Interviewer: What is the target, and where is the site?

Designer: It is ClpS from Bacteroidota, the adaptor protein of the ATP-dependent Clp protease. The site spans a helical surface and an adjoining loop.

Interviewer: Here is the target sequence: MNTPHIHIYAAVKPEEEHDVDVLTDVQQPWSLIVWNDEVNTFDWVIETLVDVCGHSEEQAEQCALMIHFKGKYAVKNGDYDTLKPMCDAITERGIGATVETVADK

And the starting binder, a 121-residue nanobody: EVQLVESGGGLVQPGGSLTLSCAASGSTSGIIAMAWYRQAPGKKRELVAGITSRGLPFYMDSVKGRFTISRDNAKNSVYLQMNSLRAEDTAVYYCTARHDDRSGRYFTQYWGQGTLVTVSS

Predicted starting complex, target first:
Amino acid sequence: MNTPHIHIYAAVKPEEEHDVDVLTDVQQPWSLIVWNDEVNTFDWVIETLVDVCGHSEEQAEQCALMIHFKGKYAVKNGDYDTLKPMCDAITERGIGATVETVADK
Amino acid sequence: EVQLVESGGGLVQPGGSLTLSCAASGSTSGIIAMAWYRQAPGKKRELVAGITSRGLPFYMDSVKGRFTISRDNAKNSVYLQMNSLRAEDTAVYYCTARHDDRSGRYFTQYWGQGTLVTVSS
Repeated sequence: MNTPHIHIYAAVKPEEEHDVDVLTDVQQPWSLIVWNDEVNTFDWVIETLVDVCGHSEEQAEQCALMIHFKGKYAVKNGDYDTLKPMCDAITERGIGATVETVADK
Repeated sequence: EVQLVESGGGLVQPGGSLTLSCAASGSTSGIIAMAWYRQAPGKKRELVAGITSRGLPFYMDSVKGRFTISRDNAKNSVYLQMNSLRAEDTAVYYCTARHDDRSGRYFTQYWGQGTLVTVSS
């Protein structure tokens, strides 16, 4: 629990609905975590999640809200090789992001 | 500068209902999201629900299906309808608003003073 590796969500959106393989809630071992900051506007975070992660505007708005009010949020789960380029693209836009093992909660 | 005033708290029995209100005044045109937090005695303040200026809500899992957040843009107000209340919902409930500046580079977070909700037999 206090160690850096820990557990996630099975989040389903329209672009991923047929590809979700749910053996358990832990099938996808990595999470893309986006972190709140004191600078980026909601619109910039929303645009980034739509462009980089393929979220709908509604999903991206929910994520931006959660990032802001919770301080961070797992915006996508998947394998490392899928998430790492997304994480790099997000951080290149000035938004804090990390790829972490599934271990929220 | 934005002022937030919560109301609607009180004493209610388990299974009961309350509606909390948060009225925003002042420079409200830049408010892009509002949320409710709560803090129970001896606990850390926790997020409950939030809503964007476009009306898109979210809820923490512990309140999904029991609480509904809504927004009246004409009154610059947000409401939290709380149904099926439980003892663990007892807390001071705080309204908060995010106001983005006109340049889009900075924001300000405003907080209300809180309203007490007590769920007890």

How should I read the comparisons?

Designer: All structures and outcomes here are computed predictions, not measurements. Numbering runs sequentially along each chain, without an antibody scheme. Each variant is compared with the parent sequence, meaning the best design so far.

Interviewer: What would you expect T96W, in CDR3, to do to the strength of binding?

Designer: Probably weaken it greatly. The binder's Thr96 rests against the target's Phe69, and with tryptophan there is no reliable placement for the nanobody. I infer that the large ring does not fit there.

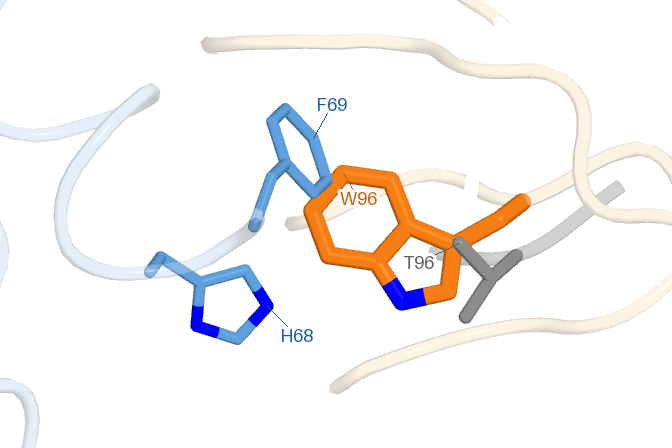
T96W beside target residues His68 and Phe69, with the old side chain gray, the new one orange and the target's residues blue. The close-ups each come from a single predicted structure, whose polar contacts are dashed; a bond that most other predictions lack is treated as absent in the text.

Interviewer: I'm tempted to drop R102P from the panel. Would that mean missing a better binder?

Designer: No, it is predicted to bind about the same. Neither residue at this CDR3 position keeps a lasting contact with the target. Elsewhere, the target's Phe42 trades the binder's Ala33 and Arg98 for Thr52, with no apparent net effect.

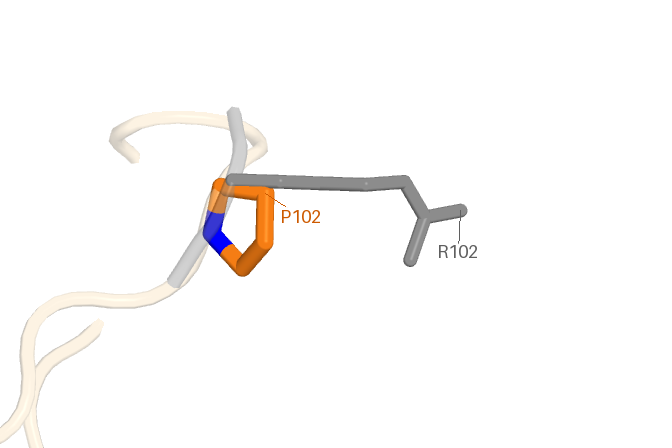
R102P, with no target residue near enough to be drawn.

Interviewer: How does G50F alter the way the binder recognises the target?

Designer: Predicted recognition worsens sharply. Gly50 in CDR2 only grazes the target's Leu65, and the phenylalanine variant has no convincing bound arrangement. Glycine's lack of a side chain may be what lets the surfaces approach.

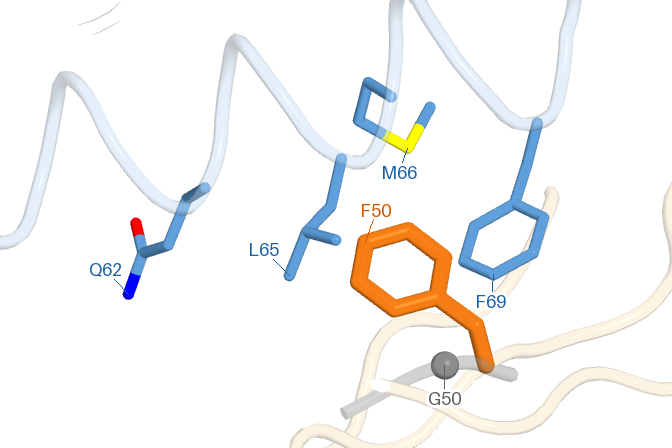
G50F with target residues Gln62, Leu65, Met66 and Phe69.

Interviewer: What should P57E do to binding strength, if anything?

Designer: It is expected to weaken it. The backbone of Pro57 in CDR2 hydrogen-bonds to the target's Gln62, whereas with glutamate the binder's placement is uncertain. Proline restricts the backbone, so it may hold the loop in shape for that bond.

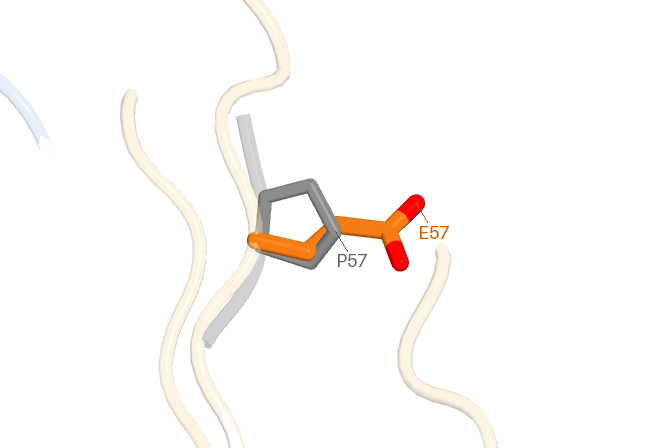
P57E, with the variant laid onto the parent's pose and no target residue close enough to draw.

Interviewer: Would leaving out F107W mean missing a better binder?

Designer: Yes, keep it; it is predicted to bind better and becomes the parent sequence. Phe107 in CDR3 lies against the target's Glu38 and His68. Tryptophan keeps both, reaches the target's Asp37 and hydrogen-bonds to its backbone, although the binder's Ala33 loses the target's Phe42. A broader ring with an NH donor plausibly suits this target loop.

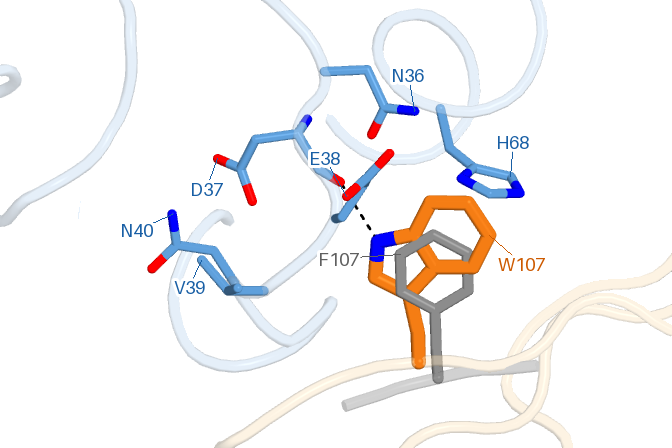
F107W among target residues including Asp37, Glu38 and His68.

Interviewer: How does T52E affect recognition?

Designer: It worsens in the prediction. In the current parent sequence, Thr52 of CDR2 touches the target's Phe42, Glu61 and Leu65 and hydrogen-bonds to Glu61. Glutamate keeps only the Leu65 packing and brings its negative charge near Glu61, which suggests repulsion. The binder's Asp100 also loses its hydrogen bond to the target's Phe42 backbone.

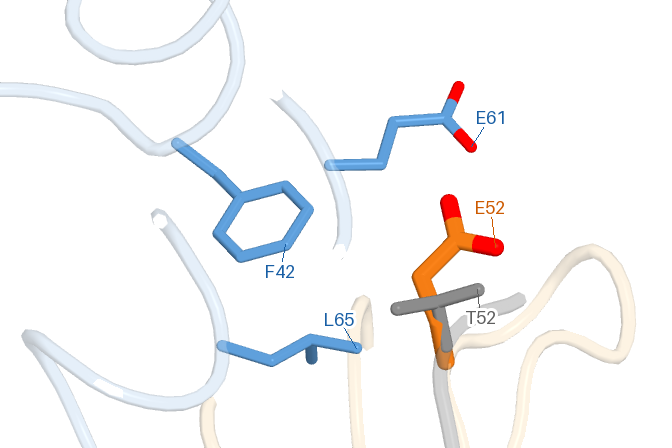
T52E with target residues Phe42, Glu61 and Leu65.

Interviewer: And what would you expect T52R to do to binding?

Designer: Probably weaken it severely. Arginine could in principle pair with the target's Glu61, yet no trustworthy complex emerges to replace threonine's packing and hydrogen bond. Since long side chains of both charges fare badly, I suspect this position needs something compact.

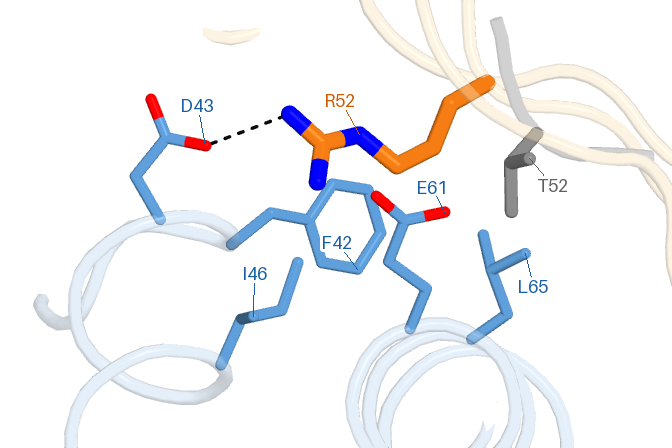
T52R with target residues Phe42, Asp43, Ile46, Glu61 and Leu65.

Interviewer: If I drop Q109N, do I lose a better binder?

Designer: No, drop it; predicted binding declines. Gln109 in CDR3 hydrogen-bonds to the target's His68, but so does the shorter asparagine, and the binder's Trp107 even gains contact with the target's Val39. The contacts do not explain this decline.

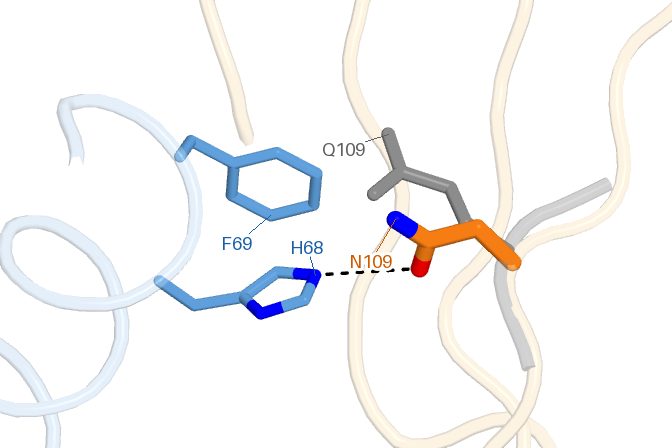
Q109N beside target residues His68 and Phe69.

Interviewer: How does F58I alter recognition of the target?

Designer: Modelled recognition improves, and the change is carried forward. Phe58 in CDR2 sits against the target's Leu65 and Met66. Isoleucine holds both and adds the target's Gln62, while the binder's framework Met60 now also meets Met66. The branched side chain may fit this helix more closely than a flat ring.

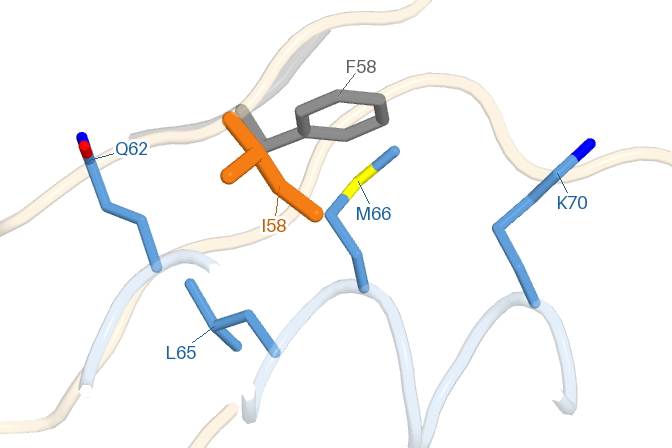
F58I with target residues Gln62, Leu65, Met66 and Lys70.

Interviewer: What effect on binding would you expect from L56I?

Designer: A large predicted gain, making this the parent sequence. Leu56 in CDR2 leans on the target's Glu58 and Glu61, and isoleucine adds Gln62. The binder's Ala33 regains the target's Phe42, and its Arg54 forms a salt bridge with the target's Asp43. Branching nearer the backbone may seat the whole loop better.

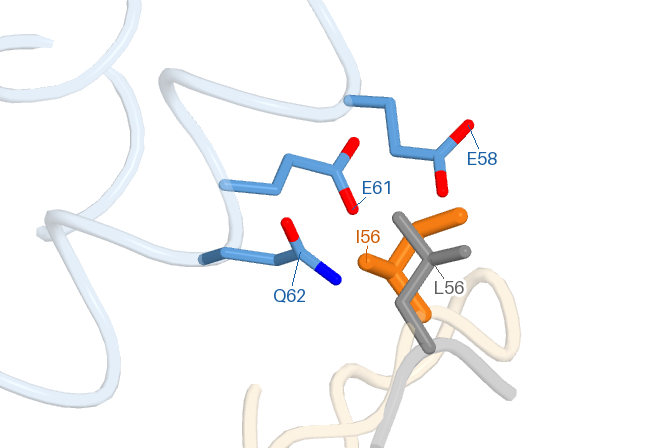
L56I with target residues Glu58, Glu61 and Gln62.

Interviewer: Suppose I leave R98Y off the panel. Am I missing a better binder?

Designer: No, computed binding falls steeply. Arg98 in CDR3 hydrogen-bonds to the target's Asn40 backbone and His68, and lies against Phe42 and His68. Tyrosine leaves the complex unsettled, probably because a rigid ring cannot reproduce arginine's flexible reach and multiple donors.

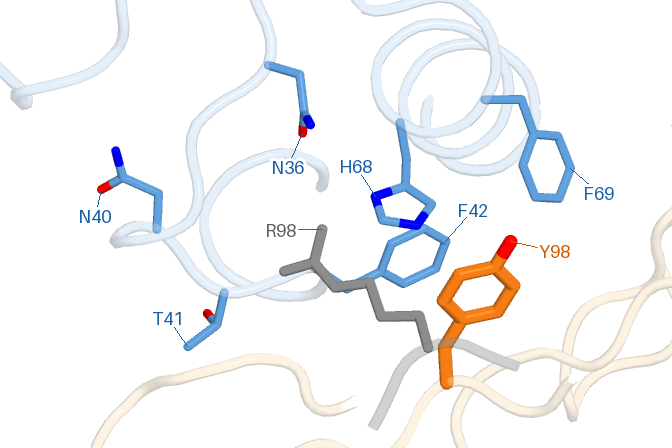
R98Y among target residues including Asn40, Phe42 and His68.

Interviewer: What happens to recognition with G50K?

Designer: It is predicted to become far worse. Glycine just brushes the target's Leu65, and lysine gives no dependable binding arrangement. A flexible, charged side chain fares like the aromatic one, which points to a shortage of room.

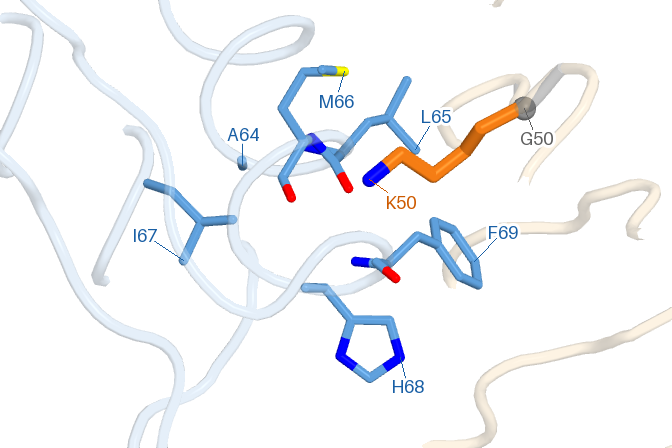
G50K, with the variant laid onto the parent's pose, beside target residues Ala64 through Phe69.

Interviewer: Would you expect G104Q to do anything to binding strength?

Designer: Probably nothing. Gly104 in CDR3 skims the target's Val39 and Thr41, and glutamine finds no steady partner. A salt bridge appears between the binder's Arg102 and the target's Asp43 without evident benefit, so glycine stays.

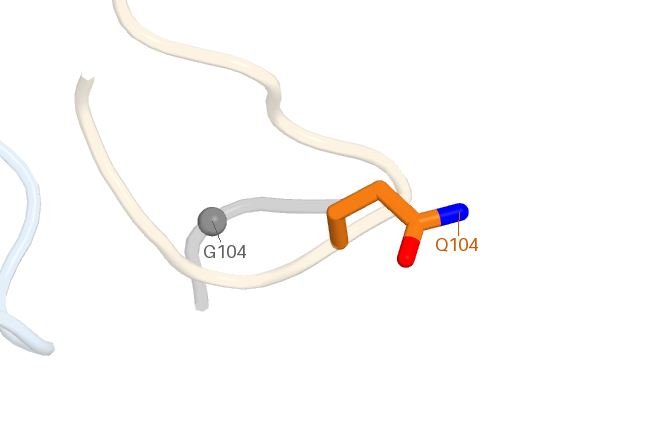
G104Q, with the parent laid onto the variant's pose and no target residue close enough to draw.

Interviewer: I'm inclined to drop R54K. Would that cost me a better binder?

Designer: No, its predicted binding is about the same. Arg54 in CDR2 forms salt bridges with the target's Asp43 and Glu61. Lysine keeps the bridge and packing with Glu61 and swaps Asp43 for the target's Glu57. This acidic patch seems to offer alternative partners.

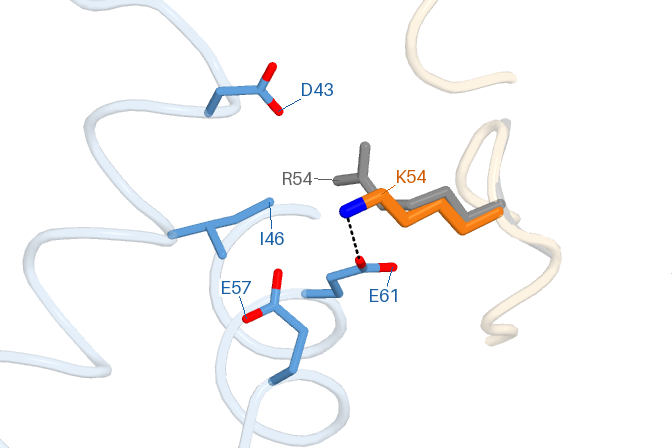
R54K with target residues Asp43, Ile46, Glu57 and Glu61.

Interviewer: How does I58F alter recognition, now that the binder carries Ile56?

Designer: Predicted recognition worsens greatly. Phenylalanine keeps the target's Leu65 and Met66 but exchanges Gln62 for Tyr73. Although the binder's Leu47 gains the target's Met66, its Ala33 loses Phe42, and its Thr52 loses both packing and hydrogen bonding with Glu61. The ring appears to disturb the fit well beyond its own position.

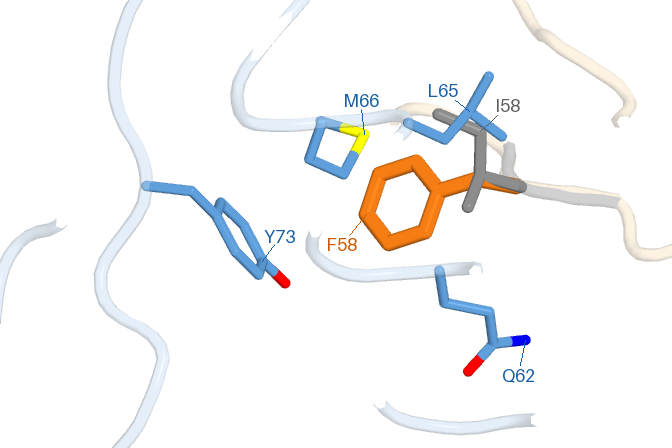
I58F with target residues Gln62, Leu65, Met66 and Tyr73.

Interviewer: What do you expect R54N to do to the strength of binding?

Designer: Probably nothing, so arginine stays. Asparagine gives up the salt bridges to the target's Asp43 and Glu61, but still rests on Glu61 and hydrogen-bonds to it. Taken with lysine, this suggests that a polar contact is enough here, even without a positive charge.

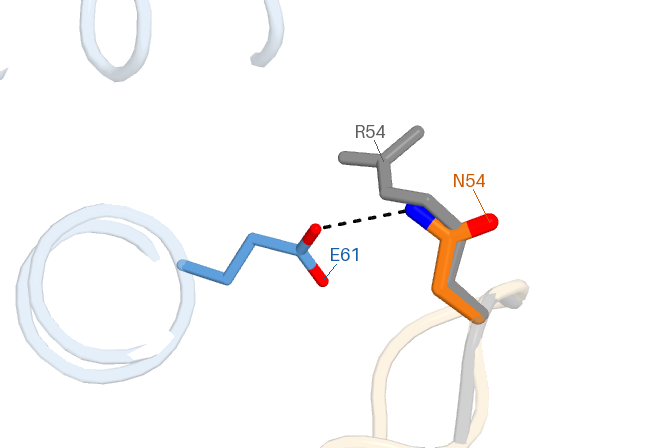
R54N beside the target's Glu61, with the parent laid onto the variant's pose.

Interviewer: Would I miss a better binder by skipping Y106S?

Designer: No, modelled binding is much the same. Tyrosine and serine at this CDR3 position both make only glancing contact with the target's Glu38 and Val39, so the ring seems to add little.

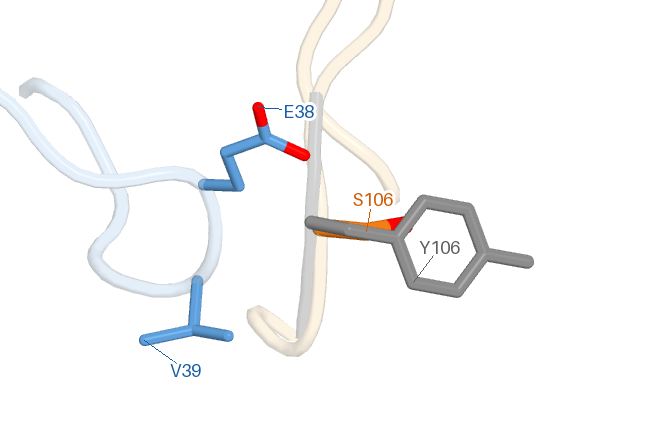
Y106S beside target residues Glu38 and Val39.

Interviewer: How does A33G affect the way the target is recognised?

Designer: Recognition is predicted to worsen. Ala33 in CDR1 nestles against the target's Phe42 and Phe69, while glycine hardly reaches Phe69. The methyl group probably fills a small hydrophobic space by those rings, and glycine may also loosen the loop.

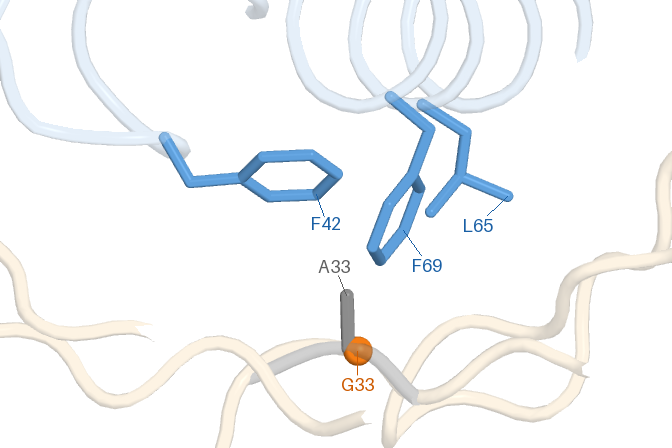
A33G with target residues Phe42, Leu65 and Phe69.

Interviewer: What would you expect D100E to do to binding?

Designer: Probably weaken it. Asp100 in CDR3 hydrogen-bonds to the backbone of the target's Phe42. Glutamate keeps that bond and touches the target's Thr41, but the binder's Ala33 loses Phe42. Making the same bond with a longer side chain may nudge the surfaces apart.

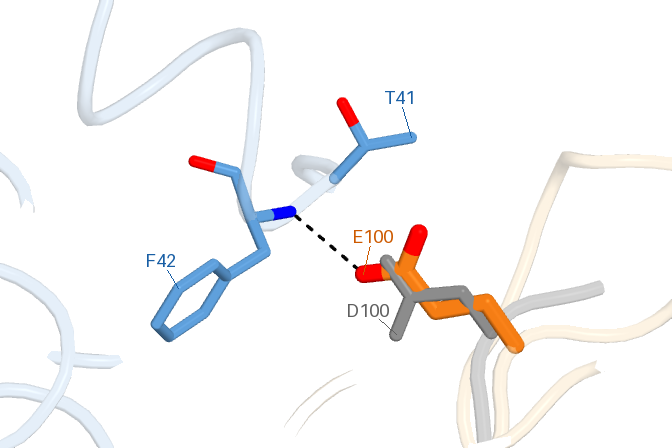
D100E beside target residues Thr41 and Phe42, with the parent laid onto the variant's pose.

Interviewer: Which design ranks best overall?

Designer: The one carrying F107W, F58I and L56I. It is predicted to bind far better than the start, and its interface is modelled with confidence.

Its sequence is: EVQLVESGGGLVQPGGSLTLSCAASGSTSGIIAMAWYRQAPGKKRELVAGITSRGIPIYMDSVKGRFTISRDNAKNSVYLQMNSLRAEDTAVYYCTARHDDRSGRYWTQYWGQGTLVTVSS

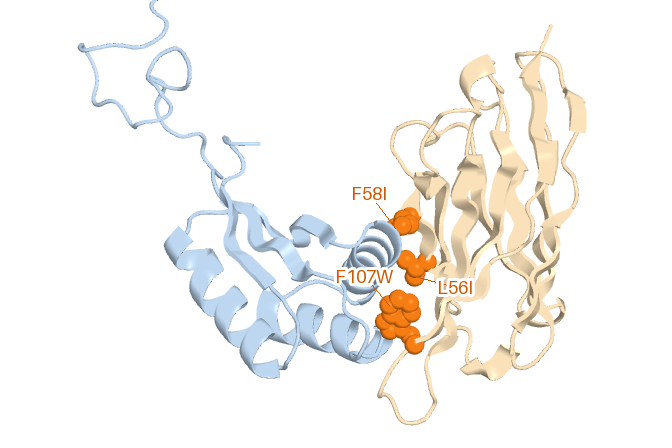
The whole final complex, with the target pale blue, the binder pale orange and the side chains that differ from the start as orange spheres.

Interviewer: So what does this target want from a binder?

Designer: The predictions favor isoleucine at binder positions 56 and 58, against the target's helical surface from Glu58 to Met66, with proline between them. At binder position 107 they favor tryptophan, which both packs against the target's loop and hydrogen-bonds to its backbone.

They also favor keeping the binder's Ala33 and Thr96 against the target's Phe69, Thr52 beside the target's Glu61, and the hydrogen bonds of Arg98, Asp100 and Gln109 in CDR3. The binder's Ala35, Tyr37 and Leu47 surround Phe69 too, though no variant tests them. Binder position 54 accepts the polar alternatives tried, and positions 102, 104 and 106 each tolerate a change.

They argue against bulk at binder positions 50 and 96, long charged side chains at 52, and aromatic rings at 58 and 98. At 33, 100 and 109, even a one-carbon difference in side-chain length lowers predicted binding.